# Designing an antibody Fv against a DUF6471 protein

An arginine projects from a helix of the target, a DUF6471 domain-containing protein from Sphingomonadales, and meets an aspartate, a leucine and a tyrosine of the starting antibody Fv.

Target sequence: MPVSYQMPSDRREWQHFVRAYLKAIMLLRGFTYQTLSEALSSKLGVEMHADQLRKLIHRGAFKAEFLLQCAVAMGIESLDMPRFESLTERGKR

Starting design: VH: EVQLVESGGGLVQPGGSLRLSCAASGFTFNFYIMHWVRQAPGKGLEWVASIDPFLLEIYYADSVKGRFTISADTSKNTAYLQMNSLRAEDTAVYYCARADYYEPEGFDYWGQGTLVTVSS VL: DIQMTQSPSSLSASVGDRVTITCRASQSIGNDLAWYQQKPGKAPKLLIYSASTLQSGVPSRFSGSRSGTDFTLTISSLQPEDFATYYCQQDYSLPLTFGQGTKVEIK

The predicted pose of the binder on its target:
Amino acid sequence: MPVSYQMPSDRREWQHFVRAYLKAIMLLRGFTYQTLSEALSSKLGVEMHADQLRKLIHRGAFKAEFLLQCAVAMGIESLDMPRFESLTERGKR
Amino acid sequence: EVQLVESGGGLVQPGGSLRLSCAASGFTFNFYIMHWVRQAPGKGLEWVASIDPFLLEIYYADSVKGRFTISADTSKNTAYLQMNSLRAEDTAVYYCARADYYEPEGFDYWGQGTLVTVSS
Amino acid sequence: DIQMTQSPSSLSASVGDRVTITCRASQSIGNDLAWYQQKPGKAPKLLIYSASTLQSGVPSRFSGSRSGTDFTLTISSLQPEDFATYYCQQDYSLPLTFGQGTKVEIK
Repeated sequence: MPVSYQMPSDRREWQHFVRAYLKAIMLLRGFTYQTLSEALSSKLGVEMHADQLRKLIHRGAFKAEFLLQCAVAMGIESLDMPRFESLTERGKR
Repeated sequence: EVQLVESGGGLVQPGGSLRLSCAASGFTFNFYIMHWVRQAPGKGLEWVASIDPFLLEIYYADSVKGRFTISADTSKNTAYLQMNSLRAEDTAVYYCARADYYEPEGFDYWGQGTLVTVSS
Repeated sequence: DIQMTQSPSSLSASVGDRVTITCRASQSIGNDLAWYQQKPGKAPKLLIYSASTLQSGVPSRFSGSRSGTDFTLTISSLQPEDFATYYCQQDYSLPLTFGQGTKVEIK
């Protein structure tokens, strides 16, 4: 029985995936845009207002270095690769 | 063809309630942010509320916070605006509009609007 | 909140005129500005997003530009169908805010 899962097929779907991934990590770790903004500033000296952080994350076009900065700010030492369809099904409920 | 169709407007007394619907078609609903924007007679445009139906993120203008509730049913491709404790100042045409979260920063498609009149 | 101040509030112009409408943001918003056209009884129509990018299907006589916090919509040669009310809108920060509108009337 093959295990089948959808992969992003174009740039927009990849951006949808990465925005969902970072947002899911924030939810799991109990961070809001405000508290992530504070953590980026206090731990890494990265200054970004919560509104700008929200827009950057929503666009799903941030650089890999930004993803790692967020992970460090949230105290994460490893990143798991989630399945695209798991993240994309959230809104259907 | 992208379409947004609002419904549910009408005449209501102050303190009353109405539920607006915005039925969407012709696009992938989860890839867009849905907005409600209103326009009082003879006045300009005022943003009311937004929902990202995938991330389940919701935002309100201060003037409606606590009285209005935006929601979405992704299985029906429909956004809703539940309006409670209506005031005369809420009298307006209510538009739903969509925005692409990725590239454009504008509302690229709008419905035709539905009129809400709050009057005794 | 970011205030968007349009000028003028109205203007009269003839077909063929060059028309300029200005929108000033109360703080820096980068290029996160859109322009809309609205005719009586109709929904707004997006003309320009990201300050200067023309929406698909919009005639090339429309253009947008930015200088600091000042944004300009230009209609290079006004046509009969361009008599309408124009709004700017920032998408930099919540709450999303619109300018008060500029009515372009026939002279």

HC and LC mark the binder's heavy and light chains, each numbered sequentially. All structures and binding outcomes here are computed, not measured. Each variant is built from and compared with the working design, the best so far.

## 1. HC F31D

HC F31 rests against target R12, E13 and H16. How would aspartate change the binder's engagement?

Prediction: It weakens engagement greatly, and no reliable pose emerges. Aspartate probably sacrifices the ring's packing and may repel target E13. The substitution is dropped.

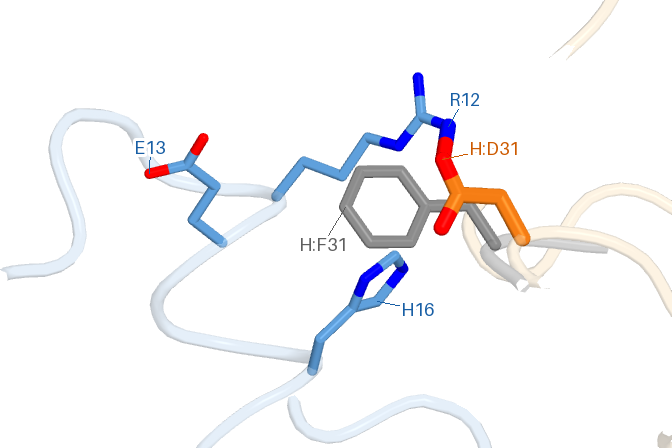
HC F31D, with the old side chain gray, the new one orange, and target R12, E13 and H16 blue. The close-ups each come from a single predicted structure, whose polar contacts are dashed; some don't hold up in repeat predictions, and the text doesn't count them.

## 2. HC Y101R/LC Y92F

HC Y101 hydrogen-bonds to target H16 and contacts R19, while LC Y92 meets target Q52 through packing and a backbone hydrogen bond. Does this pair cost any binding?

Prediction: Yes, a great deal, and it is discarded. The complex cannot be modelled confidently. Arginine may suit this basic patch poorly, though neither substitution is isolated.

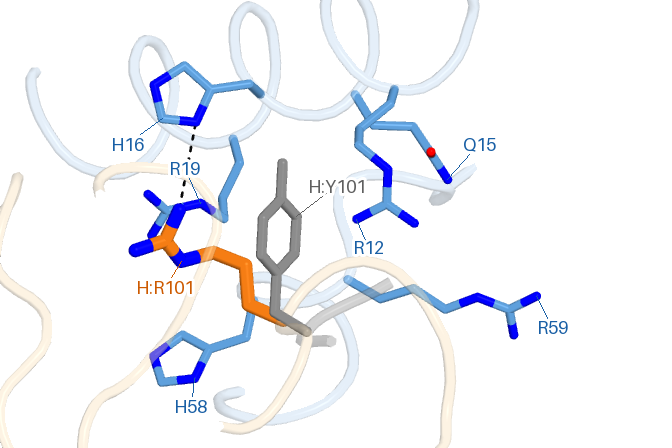
HC Y101R near target H16, R19 and R59.

## 3. HC F31Y/D52N

HC F31 covers target R12, E13 and H16, and HC D52 forms a salt bridge with target R19. Is this variant stronger, weaker or unchanged?

Prediction: A much weaker binder, with no dependable pose. Neutralizing the salt bridge is a plausible but unproven cause. Neither substitution is kept.

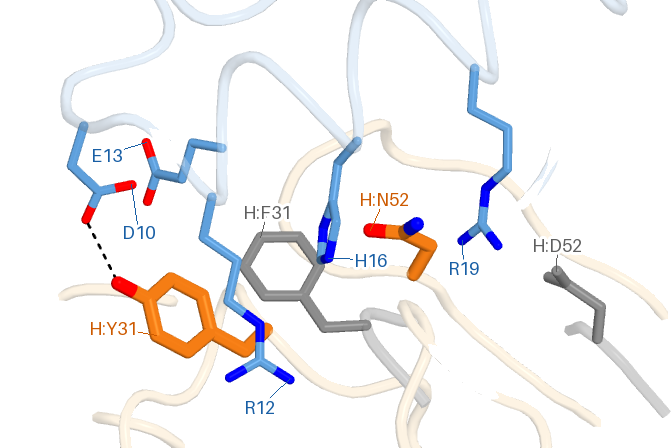
HC F31Y/D52N with target R12, E13, H16 and R19.

## 4. HC F54L/Y59H

HC F54 nestles among target H16, A20, L87 and T88, and HC Y59 lies against target R54. With both replaced, does the binder hold on differently?

Prediction: Yes, it loses much of its hold, and its placement becomes uncertain. Either smaller side chain may cover too little surface. The starting design stands.

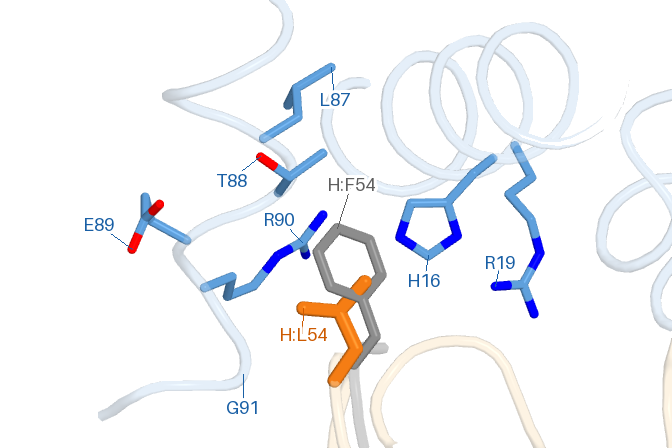
HC F54L, overlaid on the earlier pose, near target H16, L87 and T88.

## 5. LC Y92S

LC Y92, in CDR-L3, contacts target Q52. How would serine change engagement?

Prediction: It leaves engagement about the same. Serine only grazes target D51, R54 and K55, suggesting that the ring's contact is dispensable. The working design retains tyrosine.

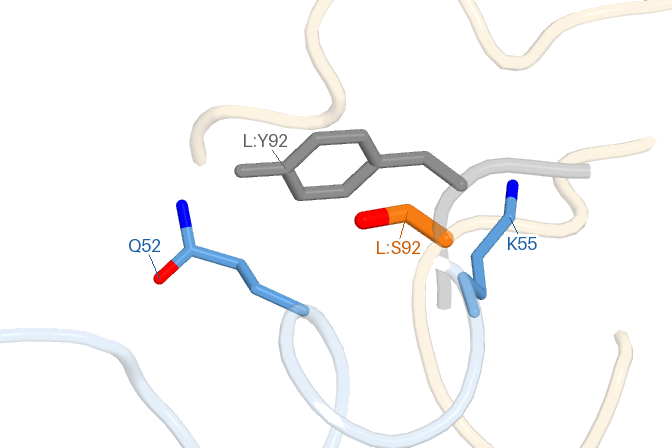
LC Y92S beside target Q52 and K55.

## 6. HC Y32F/L55A

HC Y32 brushes target R12, and HC L55 leans on target R19 and K23. Is there a cost to trimming both?

Prediction: Yes, much binding is lost, and no convincing pose remains. Alanine may be too short to cover those target side chains, though the missing tyrosine hydroxyl could also matter. Both substitutions are dropped.

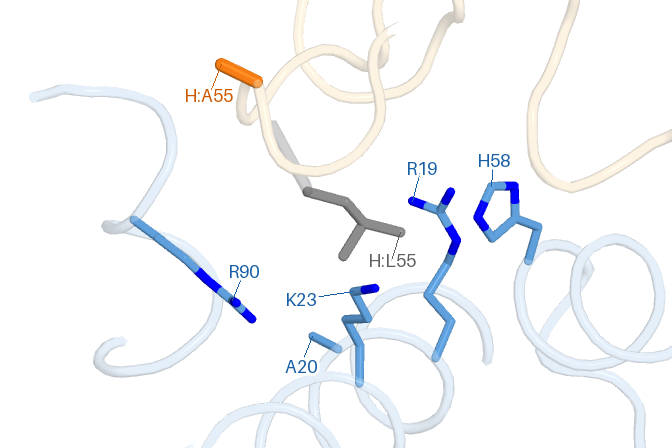
HC L55A, placed on the earlier pose, near target R19 and K23.

## 7. HC I33E/Y102M

HC I33 has no consistent target contact, while HC Y102 lies against target Q15 and hydrogen-bonds to it. Which bin fits: stronger, weaker or no change?

Prediction: Stronger binder, and both substitutions carry forward. HC M102 lies across target R12, H16 and R19, HC E33 skims target R54, and HC Y101 shifts its packing from target H16 to H58. Methionine's flexibility or glutamate's complementary charge could be responsible.

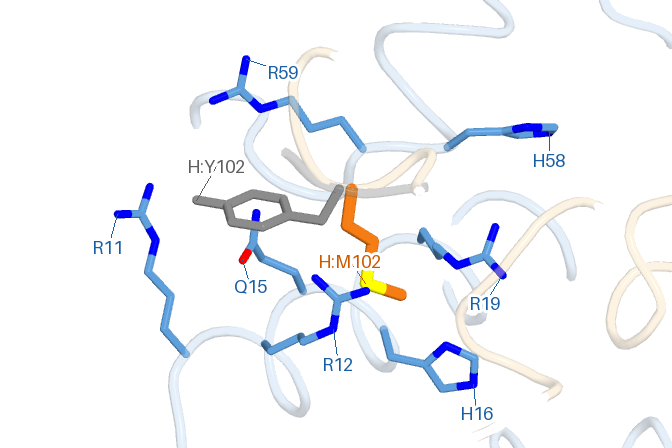
HC Y102M among target R12, Q15, H16 and R19.

## 8. HC D52F/Y59F

In the starting model, HC D52 pairs with target R19 and HC Y59 touches target R54. Do two phenylalanines alter the binder's hold?

Prediction: Yes, it loosens sharply, leaving no trustworthy pose. A bulky neutral ring in place of an acid seems the likelier problem, but the effects are not separated. The pair is rejected.

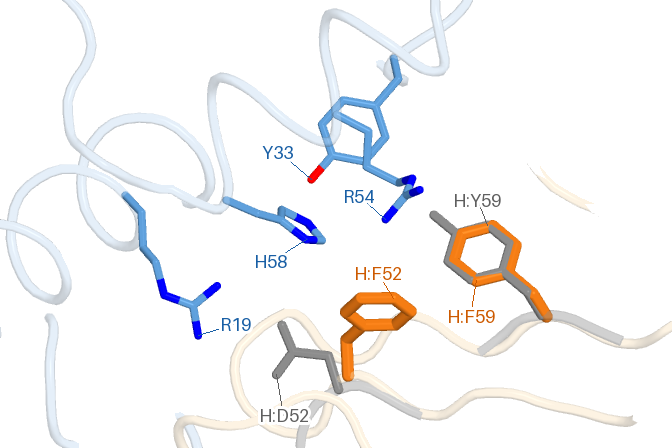
HC D52F/Y59F, overlaid on the earlier pose, with target R19, Y33, R54 and H58.

## 9. HC Y101S

HC Y101 now hydrogen-bonds to target R19 and presses against it and H58. What would serine do to engagement?

Prediction: It strengthens engagement and joins the working design. Serine itself makes only glancing contacts, but the HC N30 backbone bonds to target R19, while target R59 gains packing from HC M102 and a salt bridge from HC E103. LC Y92 loses its hydrogen bond to target Q52. Removing bulk apparently lets neighbouring residues settle closer.

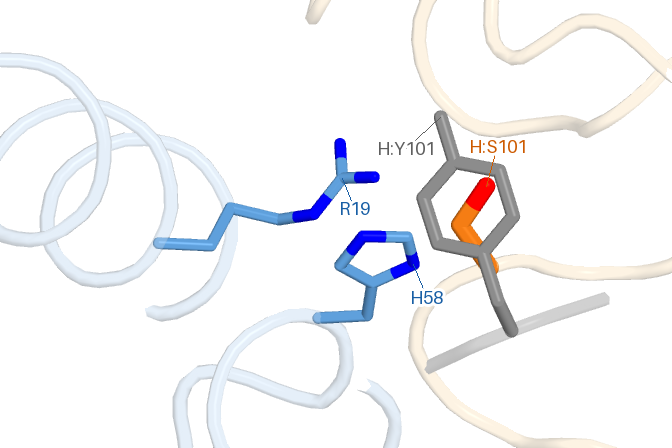
HC Y101S beside target R19 and H58.

## 10. HC F54I

HC F54 spans target H16, A20, L87, T88 and R90. Does isoleucine cost anything?

Prediction: Yes, binding declines. Isoleucine reaches only target H16 and T88. Despite some gains elsewhere, HC Y59 leaves target R54 and HC E103 loses a salt bridge to target R11. The broad ring probably fills this surface better, and it stays.

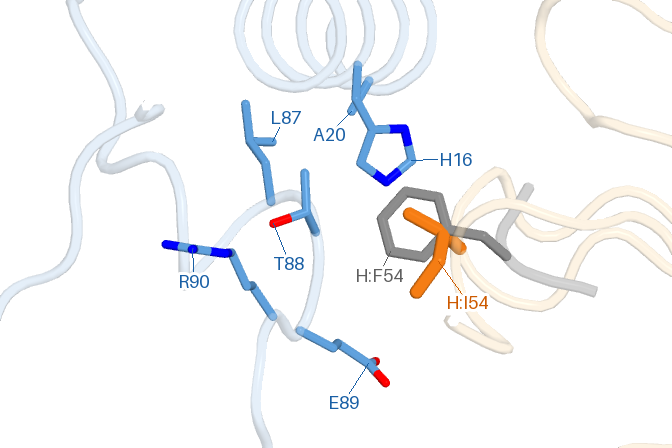
HC F54I with target H16, A20, L87 and T88.

## 11. HC F31Y/P53A

HC F31 sits on target R12 and H16, whereas HC P53 makes no lasting contact. Is the result stronger, weaker or unchanged?

Prediction: Stronger, and this becomes the working design. HC Y31 keeps the same partners and HC A53 gains none, so contacts do not explain the improvement. Tyrosine's acceptability here hints that HC D52N was the liability in variant 3.

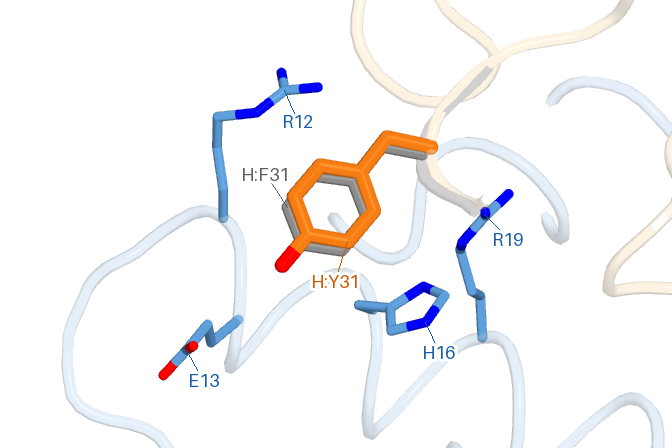
HC F31Y near target R12 and H16.

## 12. HC M102F

HC M102 contacts target Q15, H16, R19 and R59. Does the binder hold on differently with phenylalanine?

Prediction: Yes, it holds less well. The ring picks up target R12 but gives up R59, perhaps because it cannot bend to follow the surface. Methionine stays.

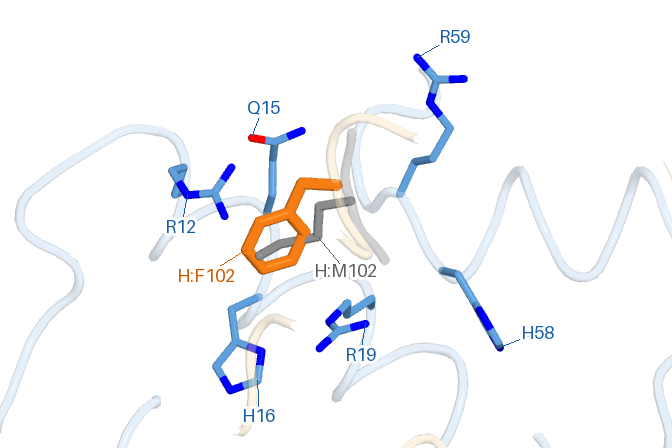
HC M102F among target R12, Q15, H16, R19 and R59.

## 13. HC L56G/LC G30N

Neither HC L56 nor LC G30 touches the target consistently. How would these substitutions affect engagement?

Prediction: They leave it essentially unchanged. The replacements find no steady partners either, which likely explains the result. Neither is adopted.

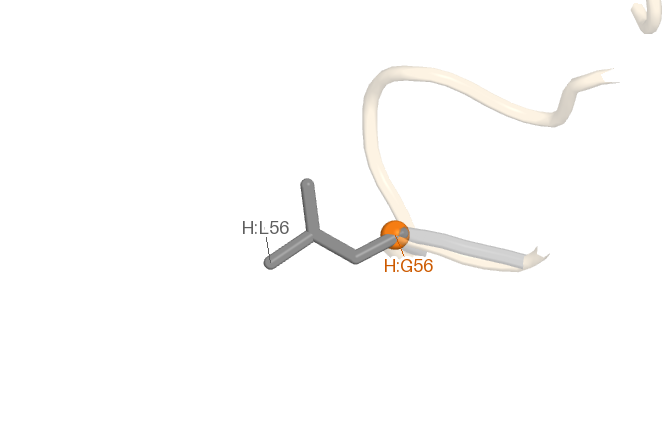
HC L56G, with no target residue close enough to draw.

## 14. HC F29M/S101T

HC F29 has no regular target partner, and HC S101 hydrogen-bonds to target R19. Does this pair cost binding?

Prediction: Yes, binding falls, and the pair is set aside. Threonine keeps the hydrogen bond, HC E33 gains a salt bridge to target R54, and HC L55 gains packing against target R19. These contacts leave the decline unexplained.

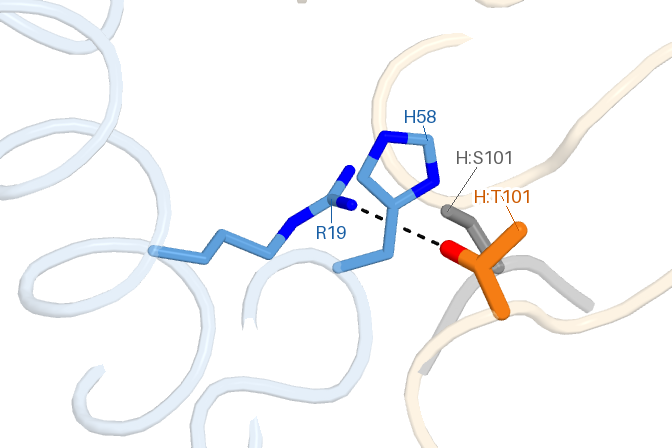
HC S101T beside target R19 and H58.

## 15. HC L56G

HC L56 sits in CDR-H2 without steadily touching the target. Where does glycine alone belong: stronger, weaker or no change?

Prediction: No appreciable change. Glycine also lacks stable contacts, so this side chain seems to matter little. Leucine remains.

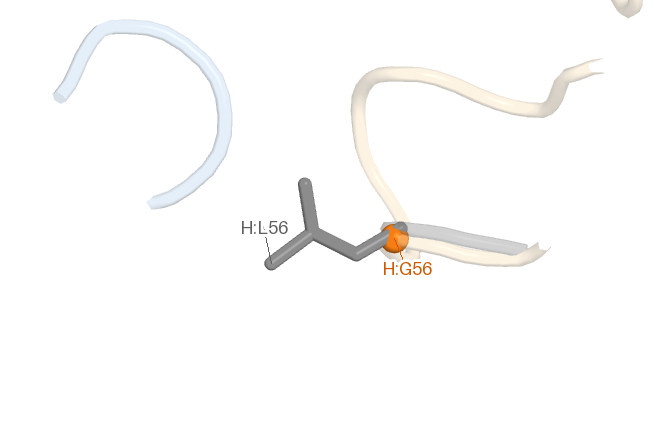
HC L56G, with no target residue in drawing range.

## 16. HC E105D

HC E105, in CDR-H3, has no persistent target contact. Does a shorter acid alter the hold?

Prediction: Not really; it is much as before. Aspartate preserves the charge and likewise finds no partner, so the target probably sees little difference. Glutamate is retained.

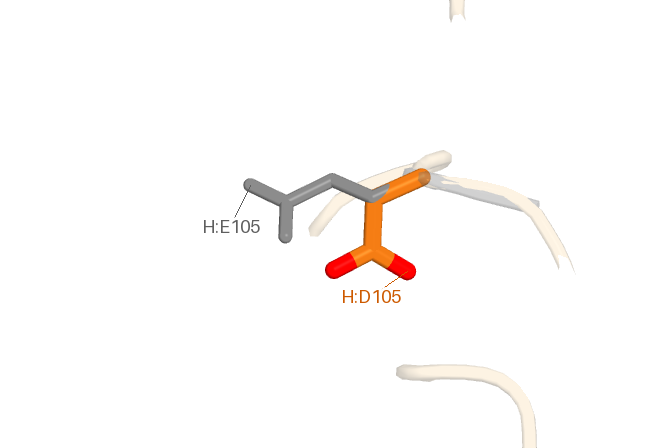
HC E105D, with no target residue near enough to show.

## 17. HC Y31E/E57W

HC Y31 rests on target R12 and H16. HC E57 forms a salt bridge with target K23 and hydrogen bonds with target Y33 and H58. How would replacing both change engagement?

Prediction: It weakens engagement severely, and no credible pose results. Tryptophan cannot reproduce the acid's polar network, and glutamate lacks tyrosine's ring; either loss could be responsible. Neither substitution is kept.

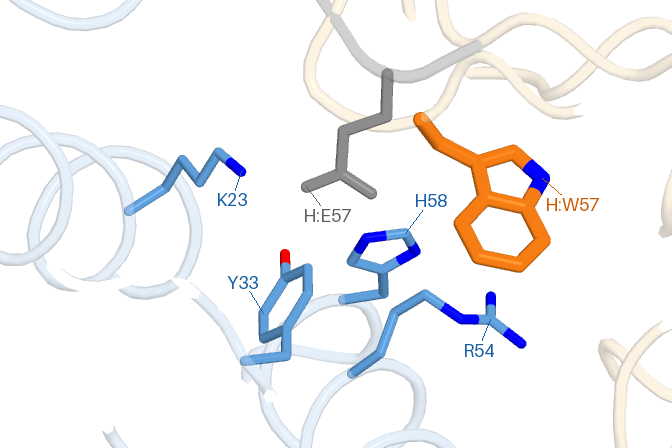
HC E57W, set onto the earlier pose, near target K23, Y33 and H58.

## What this target wants

The best design carries HC F31Y/I33E/P53A/Y101S/Y102M. It is predicted to bind far better than the start, with moderate confidence in the modelled interface.

Final design: VH: EVQLVESGGGLVQPGGSLRLSCAASGFTFNYYEMHWVRQAPGKGLEWVASIDAFLLEIYYADSVKGRFTISADTSKNTAYLQMNSLRAEDTAVYYCARADSMEPEGFDYWGQGTLVTVSS VL: DIQMTQSPSSLSASVGDRVTITCRASQSIGNDLAWYQQKPGKAPKLLIYSASTLQSGVPSRFSGSRSGTDFTLTISSLQPEDFATYYCQQDYSLPLTFGQGTKVEIK

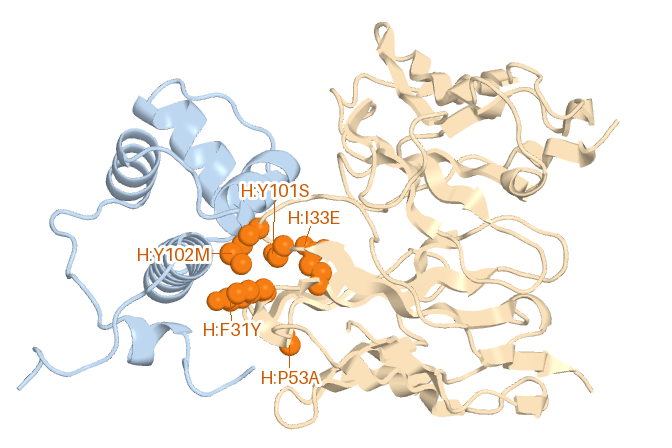
The final complex, with the target pale blue, the binder pale orange and the substituted side chains as orange spheres.

The predictions favor a binder that meets this basic, largely helical site with acids. HC E57, D100 and E103 pair with target K23, R12 and R11 respectively, and LC D32 pairs with target K55. HC D52 also seems worth preserving, although its starting salt bridge is not among the final contacts.

Around target H16 and R19, they favor aromatic rings at HC 31 and 54, a small serine at HC 101 and a flexible methionine at HC 102. HC L55 adds packing against target K23 and H58, as HC Y59 and LC L94 do against target R54. HC 56, HC 105, LC 30 and LC 92 tolerate the substitutions tried.

The models argue against an acid at HC 31, an aliphatic replacement at HC 54 and phenylalanine at HC 102. More tentatively, because the evidence comes from paired substitutions, they discourage removing the acids at HC 52 and 57 or placing arginine at HC 101.